# Shaping a nanobody against the Archaeoglobus protein AFULGI_00023410

An arginine sits at the very end of the UPF0235 protein AFULGI_00023410 from Archaeoglobus, pairing a long, positively charged side chain with the chain terminus. It borders our target site, a patch of hydrophobic side chains fringed with charged residues and accessible backbone. All structures and binding effects described here come from computation, not experiment.

Target sequence: MAKVEDAVREAKDGALISVHVSPGSKEVSFSYDEWRRAVEVRIRSPAKEGKANRELLGIFRQIFGEVELVSGEKSRSKVLKVKGSKEEAVEKLRGLIEGR

Starting nanobody: EVQLVESGGGLVQPGGSLRLSCAASGFTFSLYFMSWVRQAPGKGLEWIGRIGLFGRTKYNPSLKSLVTISRDNSKNTLYLQMNSLRAEDTATYYCARSSILSLLNSSNELEALEYWGQGTTVTVSS

This is the structural model for those sequences.
């Protein structure tokens, strides 16, 4: 069974998180996309590229402190690098997906 | 059971300083944003500020110059340092736990607070 761990990879100085962004939602929420093996993040900003990226990075900065957009600047499928271990990132993401 | 217990309140002279503590138990302290709120006698709740998981703070702009929030995750303790106290800072001070999702989805900092302590009273008087 696919799990949120499959969206996260250990990196040299942090963790890489595979994210799929769903813009134009009424509320921010997190879920796991089993098919993409990515964390689905619903955000309020419209599909306009610059606005969605700014909101997404702002959300992840609040959760992880430091975040870098590694790939997917012009795509809904993105890879974000955060500080901390894979295990720490998974724990935080699991909590968010479970509504905590 | 989630418990938040504030301490360190008391009588202080104008211009003085005071450090409040909030002891947390019943949950994994390091995974939650924490806030300080106060209520002056006969007034409504006033949000003071919050501190995130990695120590990043946000403050009520009107109080920013007077307060510093910190946390010690190894001791499950939240702190509020107050300086240059004035009579108008007389209030009951509460610590509260925030849901990250509620903070992301609310424009009102008070609405994101889900558990509150019983408060500690600070009186600023000559």
């Amino acid at each position: 069974m696919a799990k949120v761990e499959d969206a996260v990879r250990e990196a040299k100085d942090g963790a890489l998180i595979s994210v799929h962004v769903s813009p134009g939602s009424k509320e921010v929420s997190f879920s796991y996309d089993e098919w993409r093996r990515a964390v689905e993040v619903r955000i309020r900003s419209p599909a306009k590229e610059g606005k969605a990226n700014r909101e997404l990075l702002g959300i992840f900065r609040q959760i992880f402190g430091e975040v870098e957009l590694v790939s997917g600047e012009k795509s809904r499928s993105k890879v974000l690098k955060v500080k901390g271990s894979k295990e720490e990132a998974v724990e935080k993401l699991r909590g968010l997906i479970e509504g905590r | 059971e989630v418990q938040l217990v504030e301490s360190g309140g008391g009588l202080v002279q104008p211009g003085g300083s005071l450090r409040l503590s909030c002891a947390a138990s019943g949950f994994t302290f390091s995974l939650y944003f924490m806030s300080w709120v106060r209520q002056a006698p006969g007034k409504g709740l006033e949000w003071i500020g919050r501190i995130g998981l990695f120590g990043r703070t946000k403050y009520n702009p009107s109080l920013k110059s007077l307060v510093t929030i910190s946390r010690d995750n190894s001791k499950n303790t939240l702190y509020l340092q107050m300086n240059s106290l004035r009579a108008e800072d007389t209030a009951t001070y509460y610590c509260a736990r925030s849901s990250i999702l509620s903070l992301l989805n609310s424009s009102n900092e008070l609405e994101a607070l889900e558990y509150w302590g019983q408060g500690t009273t600070v009186t600023v008087s000559s």

Residues are numbered sequentially along each chain, without an antibody scheme. The nanobody meets the target with all three binding loops, CDR1, CDR2 and CDR3. Each step mutates the reference, meaning the best nanobody so far.

## Step 1: F54N

Phe54, in the nanobody's CDR2, rests against target Phe64 and Gly65. With asparagine here, the design is predicted to bind more tightly and becomes the reference.

Asn54 still touches Phe64 and adds a hydrogen bond to its backbone. That bond may make up for the loss of the ring.

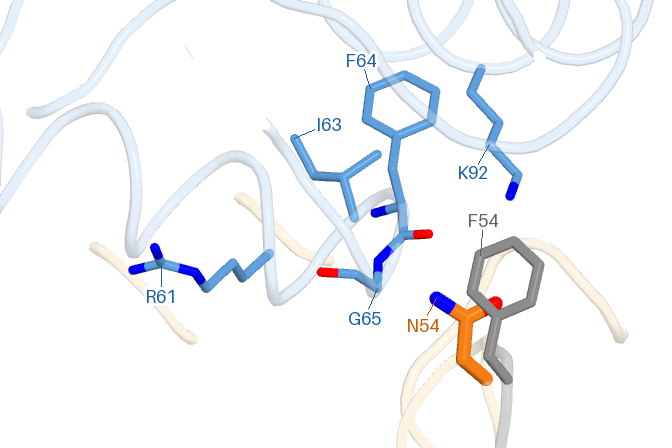
F54N, with the old side chain in gray, the new one in orange, and target residues including Phe64 and Gly65 in blue. Each close-up shows one of several predicted models, with close polar atoms joined by dashes; the discussion ignores those that don't recur across predictions.

## Step 2: L101Y

Leu101 in CDR3 nestles against target Phe30, Leu96 and Gly99. Tyrosine scores far below the reference, so leucine stays.

The variant has no reliable modelled pose. A plausible explanation is that a larger, hydroxyl-tipped ring fits poorly among these nonpolar neighbors.

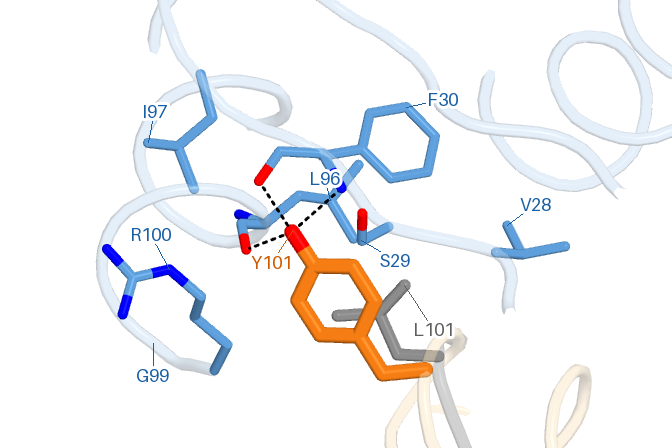
L101Y among target residues including Phe30, Leu96, Gly99 and Arg100.

## Step 3: L104T

Further along CDR3, Leu104 contacts target Val28 and Ile59, while its backbone hydrogen-bonds to target Arg44. Computed binding goes down sharply with threonine, and the mutation is dropped.

No dependable complex emerges. Threonine is shorter and more polar than leucine, so it probably cannot cover the same hydrophobic surface.

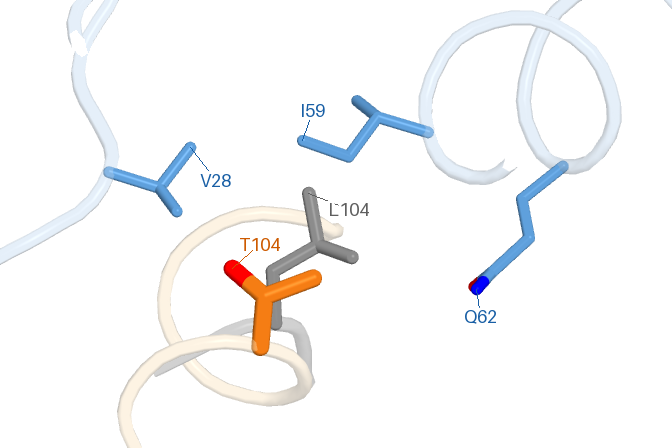
L104T beside target Val28, Ile59 and Gln62.

## Step 4: R56D and E114D

Neither Arg56 in CDR2 nor Glu114 in CDR3 makes lasting contact with the target. Changing both to aspartate is predicted to be helpful, and the pair joins F54N in the reference.

The aspartates also lack steady contacts, but the nanobody's Asn54 gains a hydrogen bond to the backbone of target Ile63. The benefit may be indirect, through loop shape or overall charge, and cannot be assigned to either mutation alone.

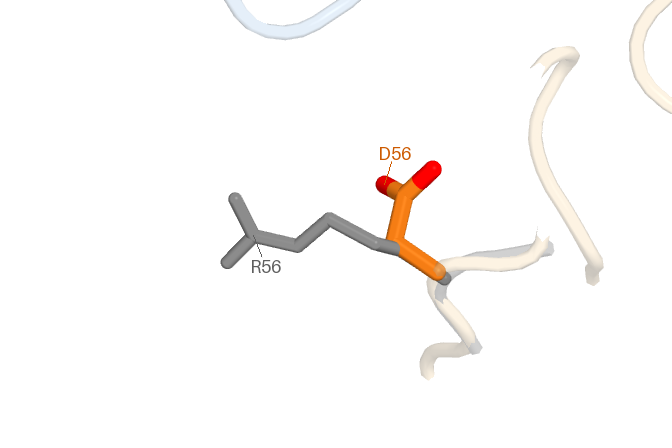
R56D, with no target residue near enough to be drawn.

## Step 5: N105V

Asn105 in CDR3 lies against target Glu27 and Val28, hydrogen-bonding to the Val28 backbone and to target Arg44. Valine is predicted to be very damaging, and the reference stands.

The variant cannot be placed with confidence. Valine's side chain forms no hydrogen bonds, so losing the amide's polar links is a likely cause.

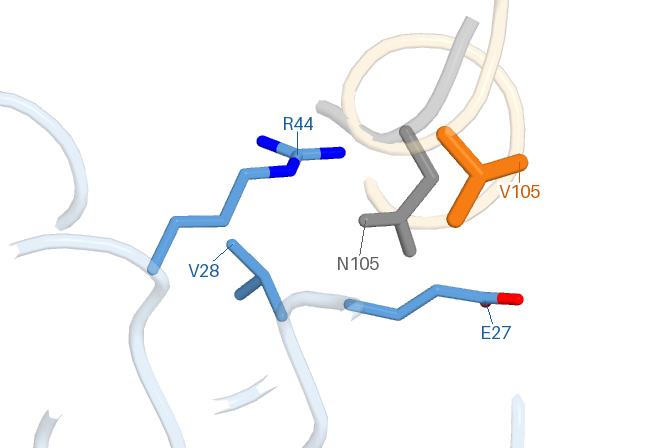
N105V laid onto the earlier design's pose, near target Glu27, Val28 and Arg44.

## Step 6: R50Q and N105K

Arg50 in CDR2 only grazes target Gln62, whereas the nanobody's Asn105 bridges target Val28 and Arg44. The double mutant is predicted to bind much more weakly and is set aside.

Its pose is uncertain. Lysine would bring a long, positive side chain close to Arg44, which could be unfavorable, but R50Q may also contribute.

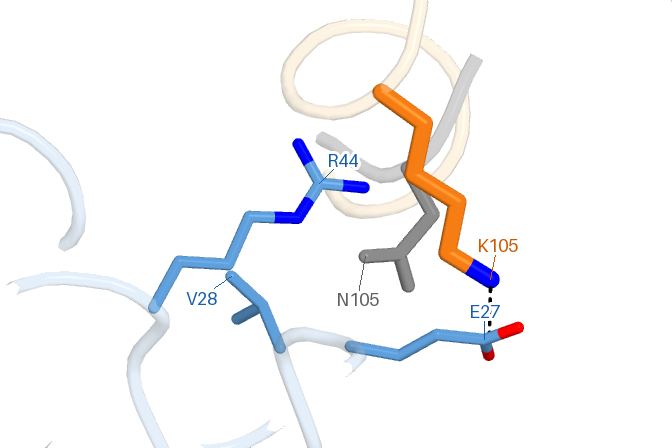
N105K with target Glu27, Val28 and Arg44.

## Step 7: N54T and I100Y

The nanobody's Asn54 bonds to the backbone of target Ile63 and touches Phe64, while Ile100 in CDR3 sits against target Ile63 and Leu96. Together, threonine and tyrosine score far below the reference, and neither is kept.

There is no trustworthy pose to inspect. Threonine might fall short of the backbone, tyrosine might crowd the target's helices, or both.

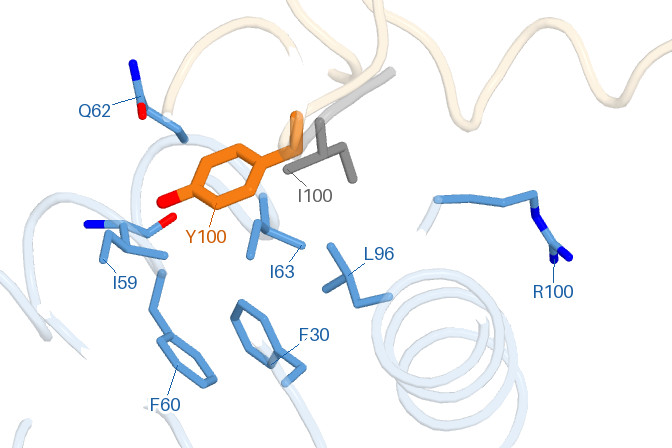
I100Y laid onto the earlier design's pose, with target residues including Phe30, Ile63 and Leu96.

## Step 8: N105S

Serine replaces the nanobody's Asn105, exchanging the amide that bonds to target Val28 and Arg44 for a hydroxyl. Computed binding falls steeply, so asparagine remains.

No well-defined complex is predicted. Polarity alone seems insufficient, perhaps because serine is too short to reach both partners.

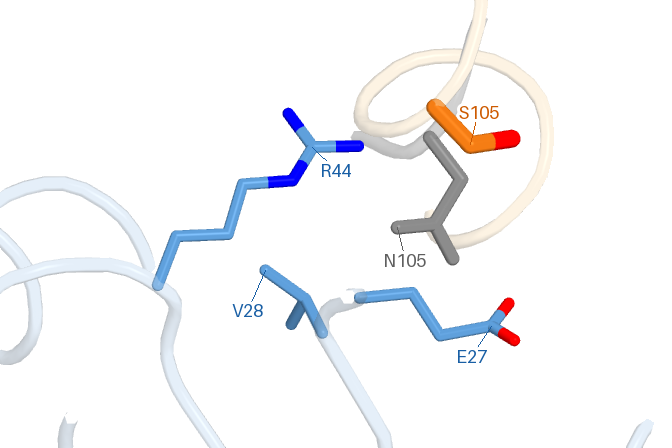
N105S next to target Glu27, Val28 and Arg44.

## Step 9: I100Y and N105P

Two CDR3 residues change: Ile100, which contacts target Ile63 and Leu96, and Asn105, which bonds to target Val28 and Arg44. The combination is predicted to be very harmful and is discarded.

The binding mode is unresolved. Proline removes the amide and restricts the backbone, which could be enough to explain the loss. The tyrosine's own effect remains unknown.

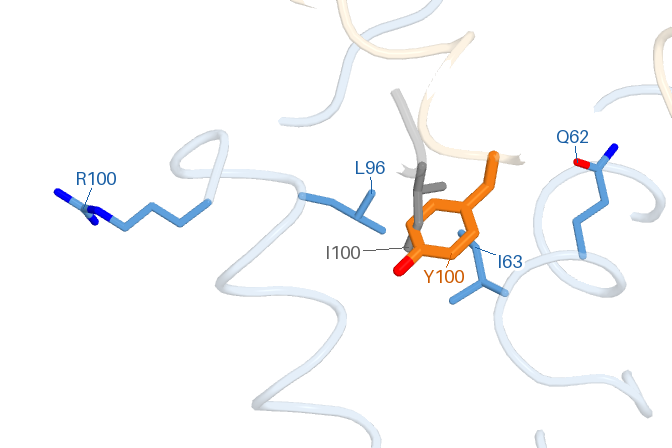
I100Y with target Gln62, Ile63, Leu96 and Arg100.

## Step 10: N105L

Leucine is close in size and shape to the nanobody's Asn105, the neighbor of target Glu27, Val28 and Arg44. The variant is predicted to bind far more weakly, leaving the reference unchanged.

Again, no reliable pose appears. Alongside valine and serine, this suggests that the position needs both asparagine's reach and its ability to donate and accept hydrogen bonds.

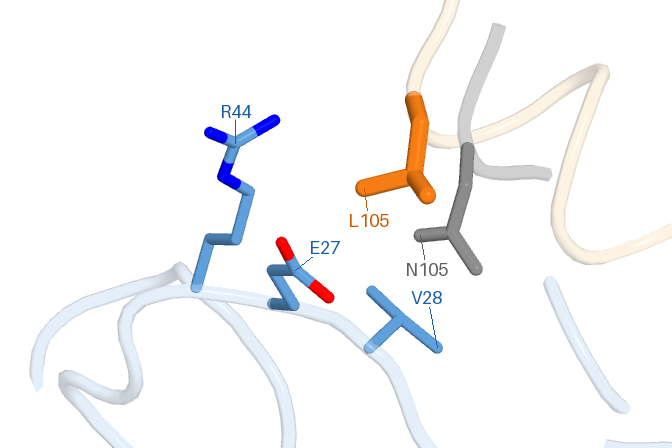
N105L beside target Glu27, Val28 and Arg44.

## Step 11: L104K

Lysine replaces the nanobody's Leu104, which touches target Val28 and Ile59 and bonds through its backbone to Arg44. This design scores below the reference and is not carried forward.

Lys104 keeps the Val28 contact and the backbone bond, but trades Ile59 for a hydrogen bond to target Gln62. Elsewhere, the nanobody's Leu53 shifts from target Lys92 to Ile63, and its Asn54 gains bonds to the target backbone at Arg61 and Gln62. Its Leu31 and Ile100 lose target Glu91 and Leu96, respectively. The new polar links apparently do not repay the lost packing.

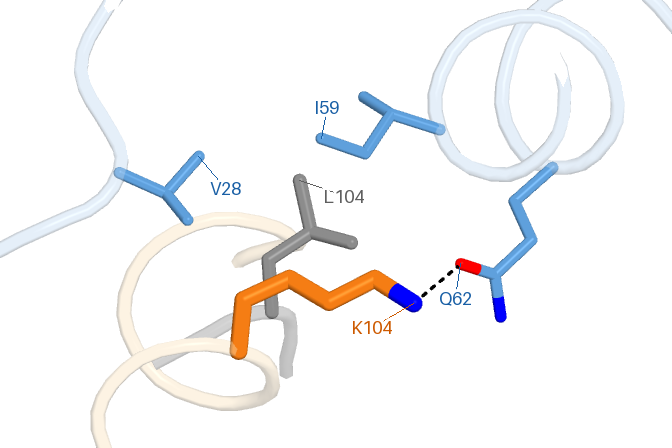
L104K near target Val28, Ile59 and Gln62.

## Step 12: Y32E

Tyr32 in CDR1 brushes the target's terminal Arg100. Glutamate is predicted to be strongly damaging, so tyrosine is retained.

Despite the arginine's opposite charge, Glu32 finds no steady partner, and the nanobody's Asn54 loses its bond to target Ile63. The contacts do not fully explain so large a drop, though the ring may help support the binding loops.

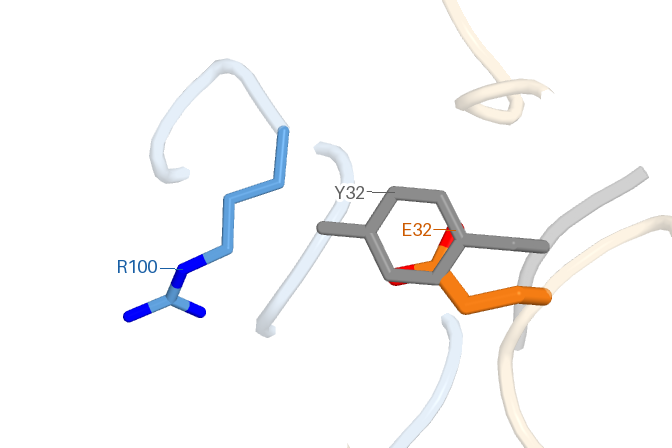
Y32E with target Arg100.

## Step 13: L104T

Threonine again replaces Leu104, the nanobody's contact with target Val28 and Ile59, now with R56D and E114D present. Computed binding goes down by a wide margin, and leucine stays.

This time there is a pose: Thr104 holds Val28 and the backbone bond to target Arg44, but misses Ile59. Other nanobody residues gain contacts with target Gln62 and Ile63 while losing some with Glu91, Lys92 and Leu96. Both lysine and threonine give up Ile59, suggesting that leucine's nonpolar reach helps seat the whole interface.

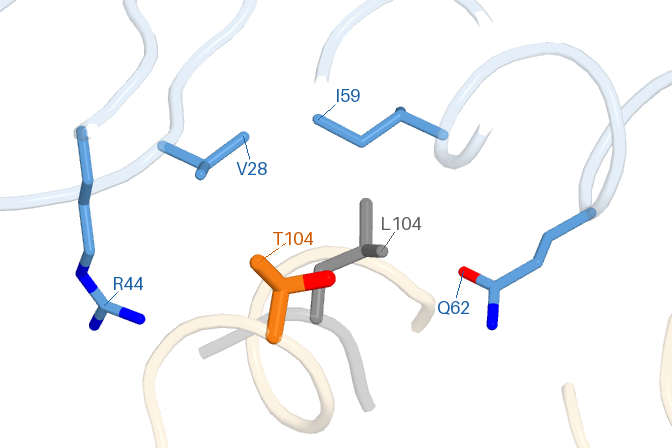
L104T among target Val28, Arg44, Ile59 and Gln62.

## Step 14: N54F

The nanobody's Asn54, which bonds to the backbone of target Ile63 and touches Phe64, reverts to phenylalanine. The change is predicted to be tolerated, scoring about level with the reference, which keeps asparagine.

Phe54 lies across target Ile63, Phe64 and Gly65, while the nanobody's Leu53 and Leu101 lose target Lys92 and Arg100, respectively. Broader packing seems able to replace the hydrogen bond here, so asparagine's advantage in step 1 may depend on the surrounding sequence.

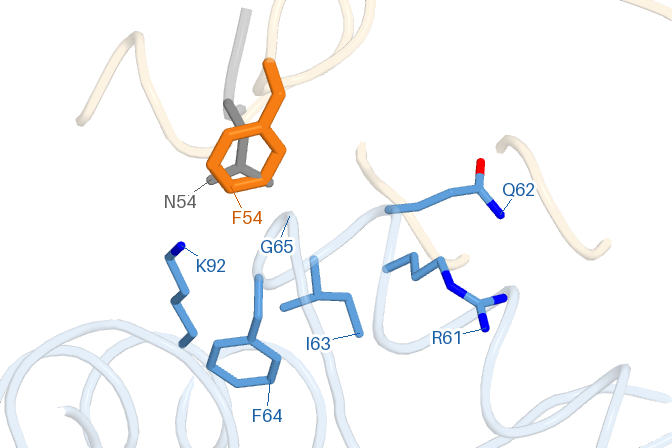
N54F with target residues including Ile63, Phe64 and Gly65.

## Step 15: L31E

Leu31 in CDR1 leans on target Glu91 and Lys92. With glutamate, the nanobody is predicted to bind much more weakly, and the mutation is left behind.

Glu31 forms a salt bridge with target Arg100 but also sits close to the negative Glu91. Repulsion and lost packing probably outweigh the new attraction.

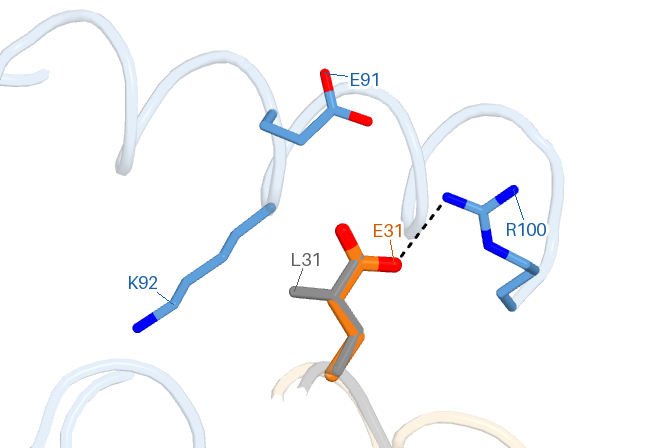
L31E near target Glu91, Lys92 and Arg100.

## Step 16: F33H

Phe33 in CDR1 rests on target Gln62. Histidine is predicted to be harmful, so the reference keeps phenylalanine.

His33 makes only glancing contact with Gln62. Its smaller, more polar ring likely covers that side chain less well.

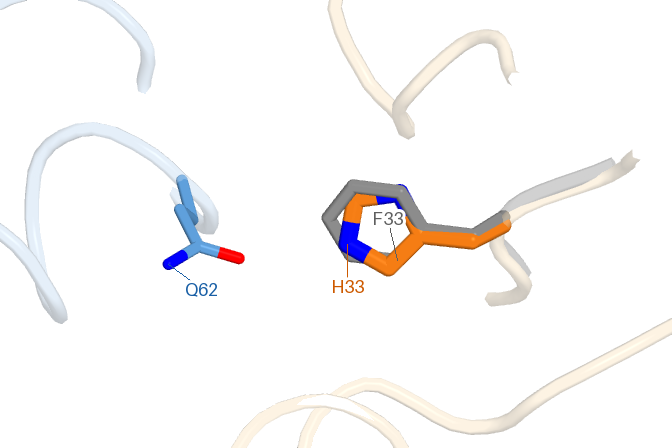
F33H beside target Gln62.

## Step 17: S99D

Ser99 in CDR3 sits against target Arg100. Aspartate scores far below the reference and is not adopted.

Asp99 makes no lasting target contact, and the nanobody's Leu101 loses target Gly99. The larger, charged side chain may disturb the close fit around the target's tail.

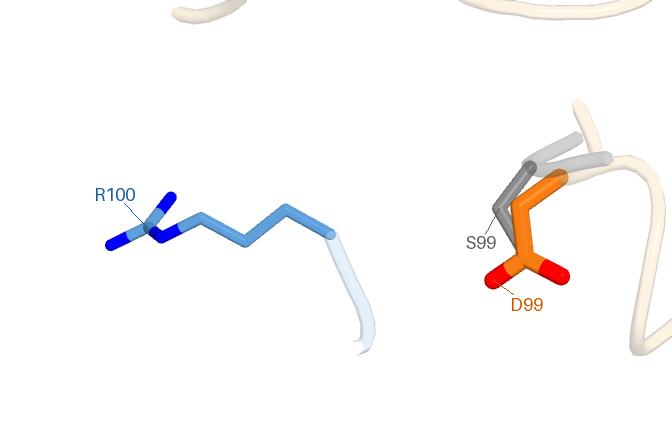
S99D with target Arg100.

## Step 18: L103I

Leu103 in CDR3 lightly touches target Gln62. Computed binding goes up with isoleucine, and this variant becomes the reference.

Ile103 touches Gln62 just as lightly, so the contacts do not explain the gain. Branching closer to the backbone might favor a useful loop shape.

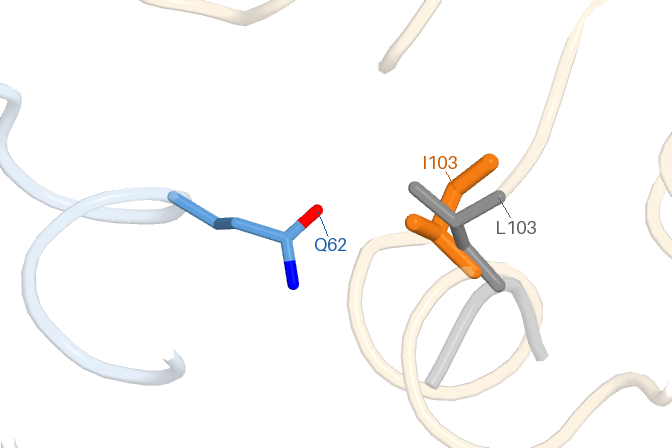
L103I next to target Gln62.

## The resulting design

The best design overall carries F54N, R56D, L103I and E114D. It is predicted to bind far more tightly than the start, and its interface is modelled with confidence.

Final nanobody: EVQLVESGGGLVQPGGSLRLSCAASGFTFSLYFMSWVRQAPGKGLEWIGRIGLNGDTKYNPSLKSLVTISRDNSKNTLYLQMNSLRAEDTATYYCARSSILSILNSSNELEALDYWGQGTTVTVSS

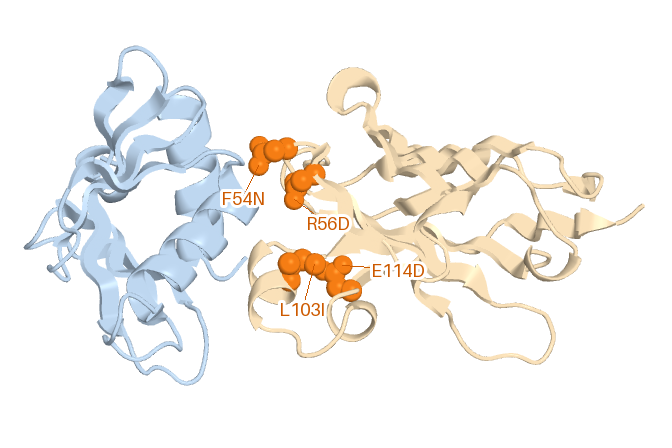
The final complex, with the target in pale blue, the nanobody in pale orange, and side chains that differ from the start as orange spheres.

## What this target wants from a binder

The predictions favor a hydrophobic CDR3 core: Ile100 against target Ile63 and Leu96, Leu101 against target Phe30, Leu96 and the tail, and Leu104 spanning target Val28 and Ile59. Backbone hydrogen bonds tie the first two to target Arg100 and the third to target Arg44. Beside them, Asn105 offers an amide to both the target's Val28 backbone and Arg44, and no replacement tried comes close.

Around that core, the favored nanobody has nonpolar Leu31 and Leu53 against target Lys92, aromatic Tyr32 and Phe33, a small Ser99, and isoleucine at 103. Position 54 accepts either asparagine's hydrogen bond or phenylalanine's packing, and the aspartates at 56 and 114 are supported only as a pair.

The predictions argue against tyrosine at nanobody position 101, threonine or lysine at 104, and histidine at 33. They also disfavor acidic residues at 31, 32 and 99, even with the target's terminal arginine so close by.